Designing an antibody Fv against a CYTH domain-containing protein

The target is a CYTH domain-containing protein from Flavobacteriaceae, possibly just one domain of it.

Target sequence: MKFNWISEKEIDDSLKKFCIDLEYHLRPRITRFLMERLELECEGDFSSFYFDVDLTSEKLRIGPKTPLSLTQKIIFDFQSEFGTFTFPQPKPSI

The site spans helices, strands and loops. It mixes nonpolar residues such as Leu15, Phe18, Leu22, Leu26 and Leu60 with charged ones such as Arg29, Arg32, Glu58 and Glu81.

Starting Fv: VH: QVQLVQSGAEVKKPGASVKVSCKAFGYTFTNHYLHWVRQAPGQGLEWVGWIDPYDGETNYAQKFQGRVTMTRDTSISTAYMELSRLRSDDTAVYYCARQNNVLLILRIWGQGTMVTVSS VL: DIQMTQSPSSVSASVGDRVTIACRASESISAFLNWYQQRPGKAPQLLIYAAVFLASGVPSRFSGSGSGTDFTLTINSLQPEDFATYYCQQAYSSTRTFGGGTKLEIK

In silico complex, binder last:
Amino acid sequence: MKFNWISEKEIDDSLKKFCIDLEYHLRPRITRFLMERLELECEGDFSSFYFDVDLTSEKLRIGPKTPLSLTQKIIFDFQSEFGTFTFPQPKPSI
Amino acid sequence: QVQLVQSGAEVKKPGASVKVSCKAFGYTFTNHYLHWVRQAPGQGLEWVGWIDPYDGETNYAQKFQGRVTMTRDTSISTAYMELSRLRSDDTAVYYCARQNNVLLILRIWGQGTMVTVSS
Amino acid sequence: DIQMTQSPSSVSASVGDRVTIACRASESISAFLNWYQQRPGKAPQLLIYAAVFLASGVPSRFSGSGSGTDFTLTINSLQPEDFATYYCQQAYSSTRTFGGGTKLEIK
Repeated sequence: MKFNWISEKEIDDSLKKFCIDLEYHLRPRITRFLMERLELECEGDFSSFYFDVDLTSEKLRIGPKTPLSLTQKIIFDFQSEFGTFTFPQPKPSI
Repeated sequence: QVQLVQSGAEVKKPGASVKVSCKAFGYTFTNHYLHWVRQAPGQGLEWVGWIDPYDGETNYAQKFQGRVTMTRDTSISTAYMELSRLRSDDTAVYYCARQNNVLLILRIWGQGTMVTVSS
Repeated sequence: DIQMTQSPSSVSASVGDRVTIACRASESISAFLNWYQQRPGKAPQLLIYAAVFLASGVPSRFSGSGSGTDFTLTINSLQPEDFATYYCQQAYSSTRTFGGGTKLEIK
């Protein structure tokens, strides 16, 4: 699987290291999600998956290069688990 | 929709133990680390530890090693923090907070549980 | 555990002022630095993540800068609702650490 990092701010050496380290934590979580849902279809090979991590908007999305047939099988569950970082809306409701 | 609801206030004597609960709503409980953060009256935030509800793995601040135990019951989407050998300086509001599983941030917080330790 | 040192511990300022709050880590934490706002009687709320990114819904008068060990939160054109305590927090190590907090009082 491959990650595309999106930012309005320039990704300097420090932020690049942040992205690399964050990807290290994120890969096992996404791999587990995919294994639970697509193990048989992909035979454990998730190299066809692309993910867009938008640091400016706080969003993780399945990238458009991912085969649509695979995206369609998981998109609802993926959006529920990873899709927005901002559940609930940014202002707390407590 | 997504929220964390904590157990009610506790009053304890020195030397006792307290167990605070945190029930998760509106998301898959096992997909996000839960953190515990405390705040003594008039003081700052102090990180206590986290638990991965998926497998029960924990990590604690060095200050709390040997006194804190974090557990969960996945059947009721509930995490627990137990603090033993209580002393007066453990008096604090105890928060649970859900880690975002992408950015490692604490965005969703419980309402807090006041634990008072007095003789 | 990585120590986080915040300064000042409190600041008093007027509406419209610029306020700068510093946070220093005992070792490099890359950009794994978050800022939280806590209003009296409320749970903390995320303001800034990865040192420089505004959380959704946070006003643009807030900004973060720094990397490695030295970080800064800046509030431009202070508003009455910014009366709160601000905490930095490192997320680099497997443990987490909050700074001691900075109480912002509006004159």

Binder residues are marked VH or VL, and unmarked residues belong to the target. Numbering is sequential along each chain. All structures and outcomes here are computed predictions, and none comes from an assay. Each trial is compared with the baseline, the best design so far.

1. What happens on changing VH tyrosine 54 to histidine, VL phenylalanine 53 to leucine and VL tyrosine 92 to asparagine? VH Tyr54 rests against Arg32, VL Phe53 contacts Ser7, Lys9, Leu15, Leu55 and Thr56, and VL Tyr92 grazes Lys17 and Asp21. The variant ranks about the same, so the baseline stays. VL Leu53 retains Lys9, Leu15 and Leu55, while the other two make no lasting contact, suggesting that the lost interactions are dispensable here.

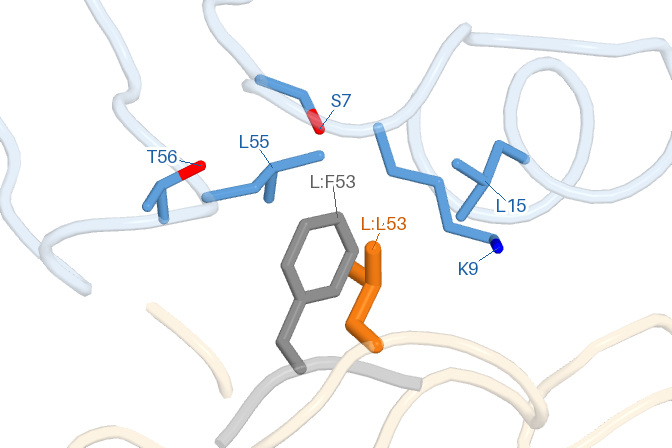
VL phenylalanine 53 to leucine near Lys9, Leu15 and Leu55, with the old side chain gray, the new one orange and target residues blue. Dashes in these pictures mark polar contacts in a single prediction; a bond that most other predictions lack is treated as absent in the text.

2. What of VH tyrosine 54 to glutamate alone, replacing the ring against Arg32? Predicted affinity is essentially unchanged. The glutamate forms no salt bridge with Arg32 and lies near the like-charged Glu36, apparently at little net cost.

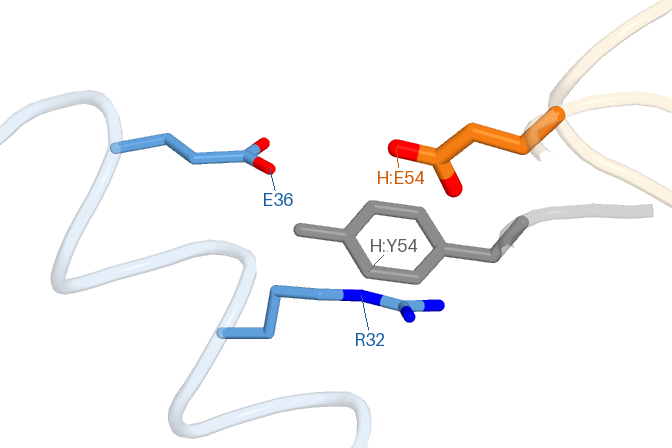
VH tyrosine 54 to glutamate, with Arg32 and Glu36.

3. How does VH aspartate 52 to tyrosine fare, at a CDR-H2 position with no stable target contact? It ranks worse. The complex cannot be modelled reliably, so contacts offer no explanation, though the ring may be too bulky.

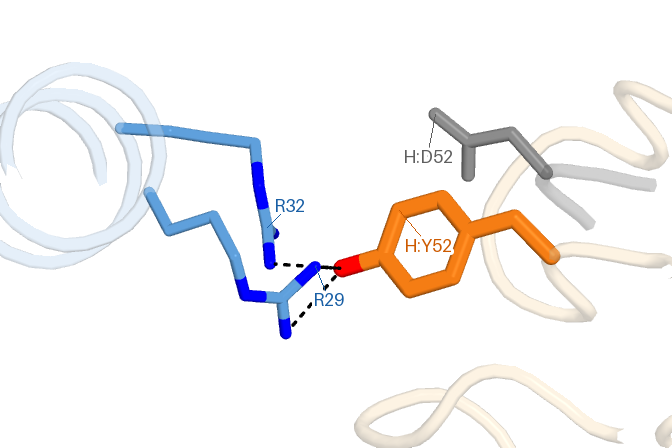
VH aspartate 52 to tyrosine, with Arg29 and Arg32.

4. What follows from VH isoleucine 105 to lysine, VL phenylalanine 32 to methionine and VL alanine 55 to lysine? VL Phe32 lies against Phe18 and Asp21, and the other two skim Glu58. Predicted affinity is lower, and the binding pose is uncertain. Lost aromatic packing is one possible cause, but no substitution is isolated.

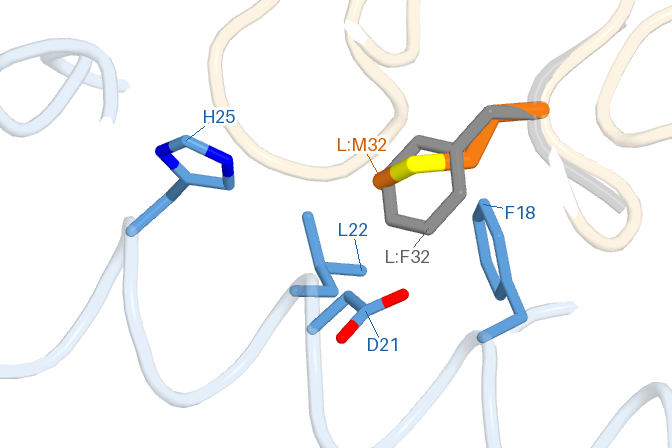
VL phenylalanine 32 to methionine, with Phe18, Asp21, Leu22 and His25.

5. What does VL alanine 31 to leucine do, where a CDR-L1 methyl group touches Phe18? Predicted affinity is higher, and this becomes the baseline. The leucine reaches Ser14 and Leu15 as well as Phe18, probably burying more of this largely nonpolar helix face.

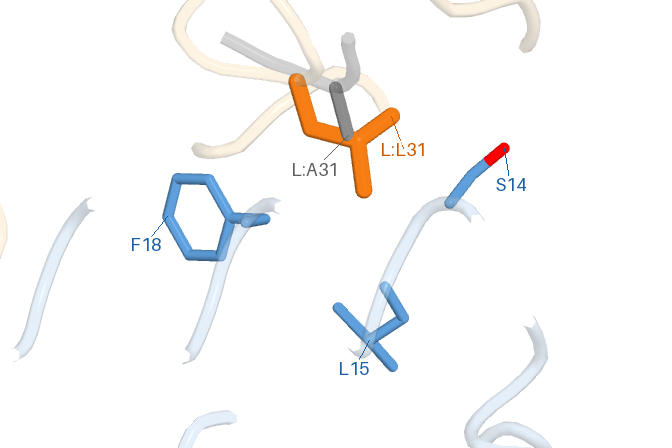
VL alanine 31 to leucine, with Ser14, Leu15 and Phe18.

6. How do VH tyrosine 33 to glutamate, VH tyrosine 54 to valine and VH valine 102 to glycine fare together? VH Tyr33 touches Arg29, VH Tyr54 touches Arg32 and hydrogen-bonds to Glu36, and VH Val102 nestles against Leu26, Leu60 and Phe82. The variant is inferior by the score and has no dependable pose. Glycine would leave a hydrophobic patch uncovered, though any of the three could be responsible.

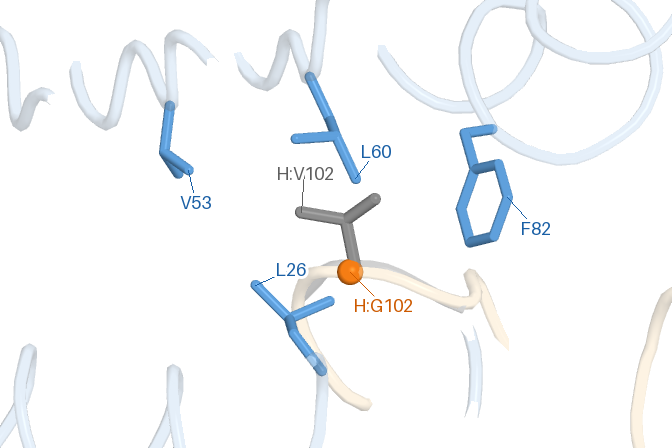
VH valine 102 to glycine, with Leu26, Val53, Leu60 and Phe82.

7. What about VL phenylalanine 32 to tyrosine, on a ring that contacts Phe18, Asp21 and Leu22? Predicted affinity is far lower, and the Fv cannot be placed with confidence. The only addition is a hydroxyl, which may lack room or be buried without a hydrogen-bond partner.

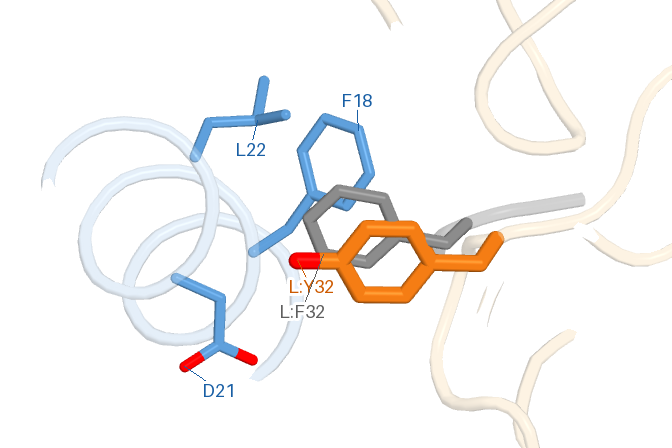
VL phenylalanine 32 to tyrosine, with Phe18, Asp21 and Leu22.

8. What if VL phenylalanine 32 to tyrosine comes with VL leucine 31 to phenylalanine and VL alanine 50 to threonine? All three existing residues touch Phe18. The design ranks far worse, again without a trustworthy pose. The tyrosine could account for this alone, so the other substitutions cannot be judged.

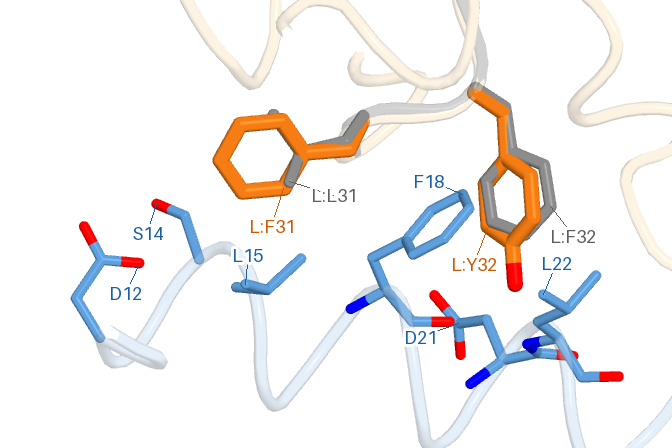
VL phenylalanine 32 to tyrosine and VL leucine 31 to phenylalanine, laid onto the earlier design's pose near Leu15, Phe18 and Asp21.

9. How does VH isoleucine 105 to tyrosine affect a CDR-H3 position that only brushes Glu58? The variant is superior by the score and is carried forward. The tyrosine both lies against Glu58 and hydrogen-bonds to it, so its reach and donor hydroxyl likely suit this acidic residue.

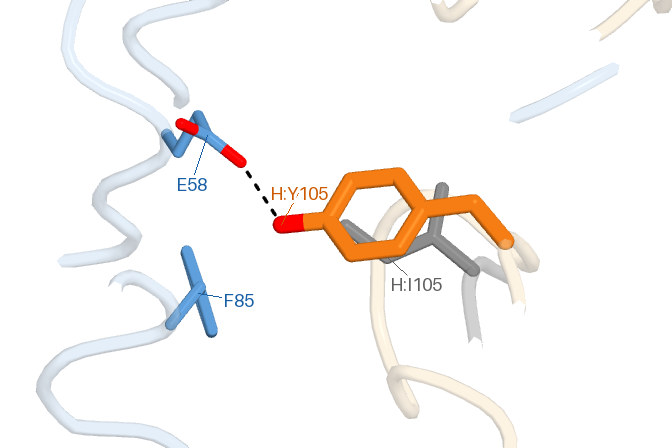
VH isoleucine 105 to tyrosine, with Glu58 and Phe85.

10. What comes of VH asparagine 100 to glycine, VH leucine 103 to phenylalanine and VH arginine 107 to lysine? The originals respectively touch Phe85, touch Glu58 and form a salt bridge with Glu58. The ranking hardly moves, and the baseline stays. VH Phe103 adds Leu22, Val53 and Leu55, VH Lys107 keeps the bridge and meets Phe85, and VH Gly100 loses contact. Gains and losses may cancel.

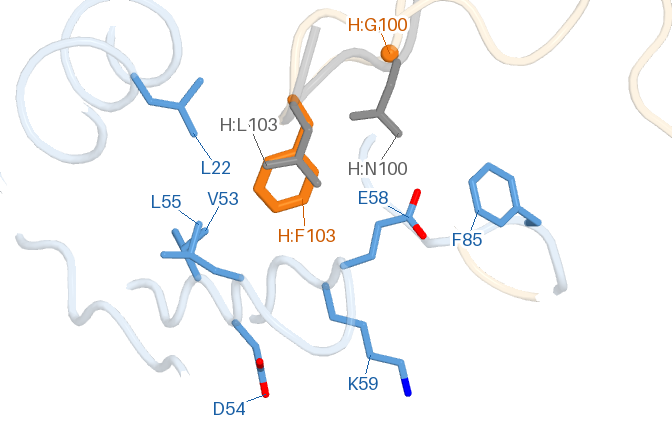
VH leucine 103 to phenylalanine and VH asparagine 100 to glycine, with Leu22, Val53, Leu55, Glu58 and Phe85.

11. What results from VH asparagine 31 to serine, VH glutamine 99 to glutamate and VH asparagine 101 to glutamine? VH Asn31 touches Glu81 and makes a backbone hydrogen bond to Arg29, VH Gln99 has no regular partner, and VH Asn101 bonds to the Glu81 backbone. Predicted affinity is higher, and all three are kept. VH Ser31 hydrogen-bonds to Glu81, and VH Glu99 forms a salt bridge with Arg29. VH Gln101 keeps the Glu81 bond, touches Phe82 and bonds to Arg29 through its own backbone. Better polar pairing plausibly helps, though no single substitution can be credited.

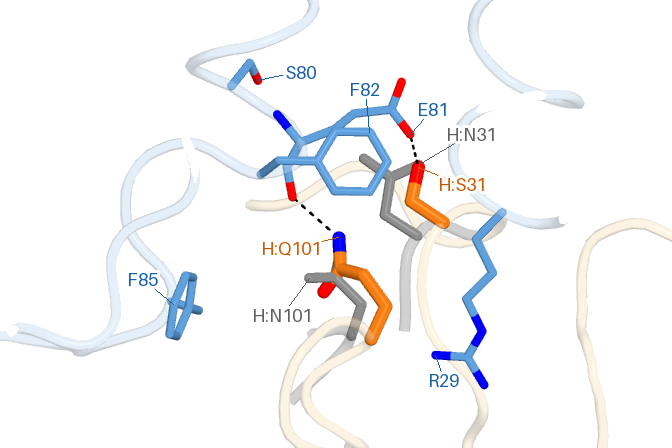
VH asparagine 101 to glutamine and VH asparagine 31 to serine, with Arg29, Glu81 and Phe82.

12. How do VH tyrosine 54 to valine, VL phenylalanine 32 to leucine and VL tyrosine 49 to arginine perform? VH Tyr54 meets Arg32 and Glu36, and VL Phe32 covers Phe18, Asp21 and Leu22. The framework residue VL Tyr49 touches Glu58 and hydrogen-bonds to the Leu55 and Thr56 backbone. The variant is far inferior by the score. VL Arg49 keeps those bonds and adds a salt bridge to Glu58, but VL Leu32 loses Leu22 and VH Val54 loses Glu36. The new charge pair apparently cannot make up for the missing rings.

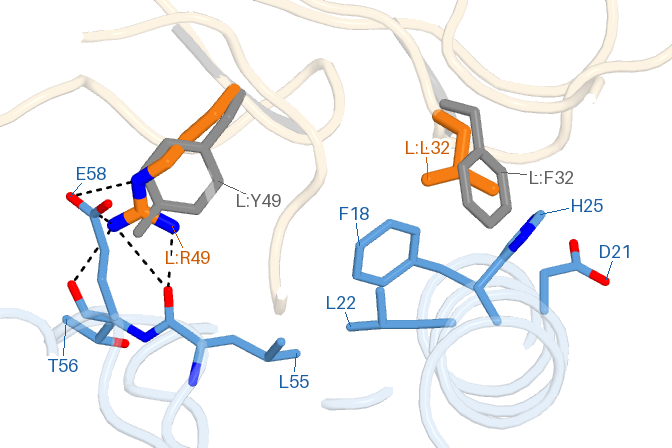
VL tyrosine 49 to arginine and VL phenylalanine 32 to leucine, with Phe18, Leu22, Leu55, Thr56 and Glu58.

13. What is the effect of VH tyrosine 33 to proline, VH valine 102 to isoleucine and VH tyrosine 105 to serine? VH Tyr33 leans on Arg29, VH Val102 contacts Leu26, Leu60 and Phe85, and VH Tyr105 engages Glu58 and the Phe85 backbone. The design ranks worse. The proline scarcely reaches Arg29, the isoleucine trades Phe85 for Lys59, and the serine keeps only a hydrogen bond to Glu58. Lost packing by either tyrosine is a plausible cause.

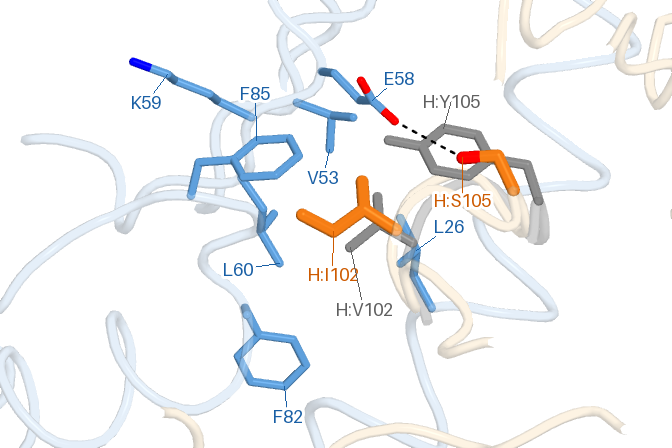
VH valine 102 to isoleucine and VH tyrosine 105 to serine, with Leu26, Glu58, Leu60 and Phe85.

14. How does VH leucine 104 to isoleucine fare, where the leucine sits against Leu22 and His25? It is about level by the score and is not kept. Both contacts persist, suggesting that either branching pattern fits.

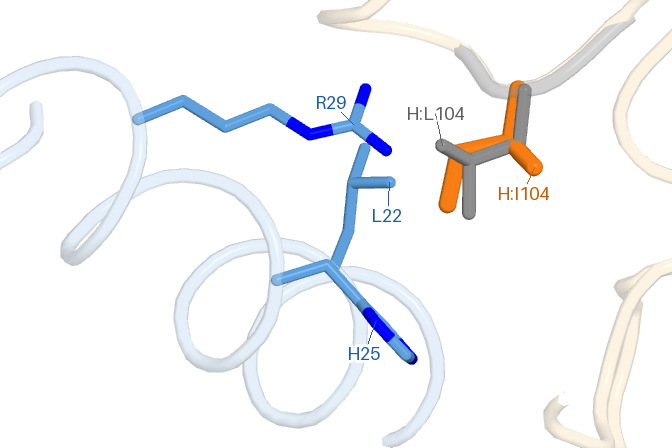
VH leucine 104 to isoleucine, with Leu22, His25 and Arg29.

15. What does VH valine 102 to isoleucine do alone, where the valine meets Leu26, Leu60 and Phe85? Predicted affinity is about the same, and the baseline stays. The isoleucine touches the same residues, so its extra carbon seems merely tolerated.

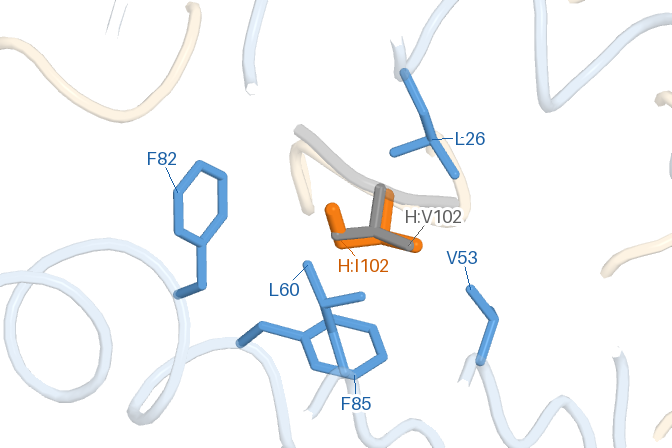
VH valine 102 to isoleucine, with Leu26, Leu60 and Phe85.

16. What if VH valine 102 to isoleucine joins VL valine 52 to isoleucine and VL alanine 91 to proline? VH Val102 has the contacts just described, VL Val52 touches Lys9, and VL Ala91 has no consistent target contact. The combination ranks better and becomes the baseline. VH Ile102 contacts Leu26 and Leu60, VL Ile52 adds a backbone hydrogen bond to Lys9, and VL Pro91 still lacks a partner. Since VH Ile102 alone is neutral, one or both VL substitutions probably contribute, perhaps through the new bond or a stiffer CDR-L3.

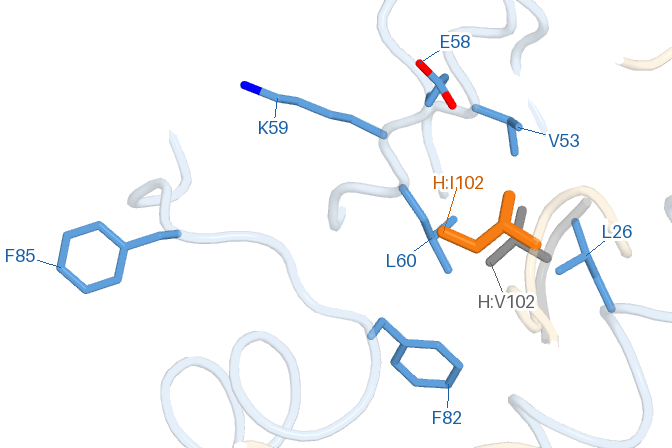
VH valine 102 to isoleucine, with Leu26, Val53, Leu60 and Phe82.

17. What happens with VL tyrosine 49 to glutamate, where the tyrosine rests on Glu58 and bonds to the Leu55 and Thr56 backbone? Predicted affinity is much lower. The glutamate loses those bonds and sets its negative charge beside Glu58, both likely penalties.

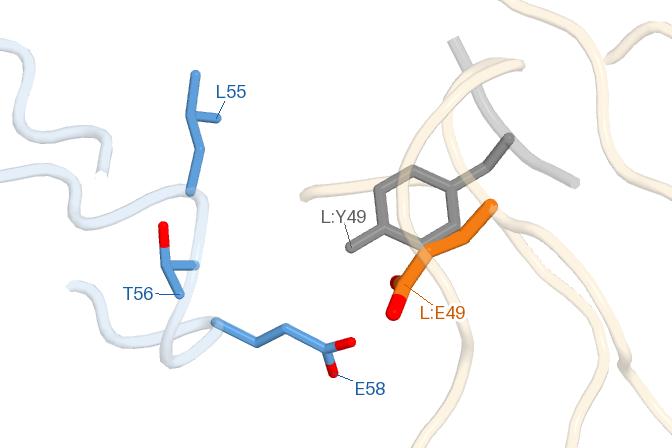
VL tyrosine 49 to glutamate, with Leu55, Thr56 and Glu58.

18. What about VL alanine 50 to tyrosine, where a CDR-L2 methyl group meets Phe18? The variant ranks far worse. No reliable pose emerges, but there is probably too little space for a ring.

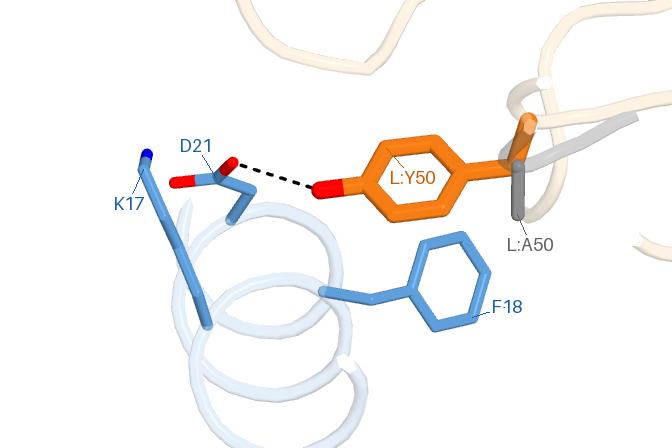
VL alanine 50 to tyrosine, with Lys17, Phe18 and Asp21.

The best design is that of trial 16, which ranks far better than the start and has a confidently predicted interface. Its new residues are VH Ser31, VH Glu99, VH Gln101, VH Ile102, VH Tyr105, VL Leu31, VL Ile52 and VL Pro91.

Final Fv: VH: QVQLVQSGAEVKKPGASVKVSCKAFGYTFTSHYLHWVRQAPGQGLEWVGWIDPYDGETNYAQKFQGRVTMTRDTSISTAYMELSRLRSDDTAVYYCARENQILLYLRIWGQGTMVTVSS VL: DIQMTQSPSSVSASVGDRVTIACRASESISLFLNWYQQRPGKAPQLLIYAAIFLASGVPSRFSGSGSGTDFTLTINSLQPEDFATYYCQQPYSSTRTFGGGTKLEIK

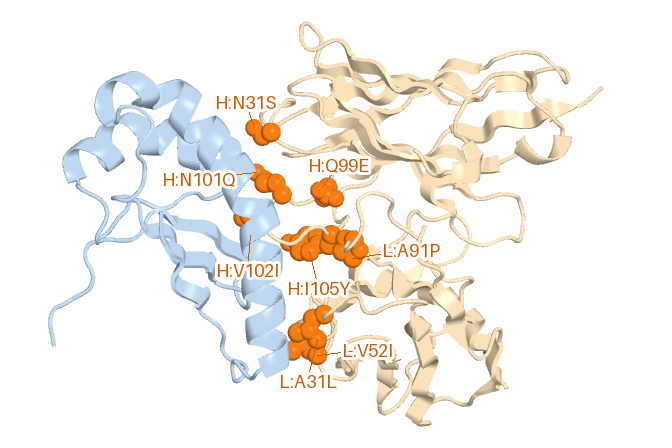
The final complex, with the target pale blue, the binder pale orange and side chains that differ from the start as orange spheres.

The predictions favor a closely fitted nonpolar surface around Phe18, made of VL Leu31, VL Phe32 and the small VL Ala50. In CDR-H3 they favor branched hydrophobic side chains: valine or isoleucine at VH 102 against Leu26 and Leu60, and leucine or isoleucine at VH 104 against Leu22 and His25.

Around this core they favor complementary polar groups. VH Tyr105 and a positive charge at VH 107 meet Glu58, while VL Tyr49 bonds to the nearby loop backbone. VH Ser31, VH Glu99 and VH Gln101, supported only as a set, engage Arg29 and Glu81.

The predictions argue most clearly against tyrosine at VL 32, VL 50 or VH 52, and against a negative charge at VL 49 beside Glu58. Less certainly, they disfavor removing the side chain at VH 102 or the rings at VH 33 and VH 105.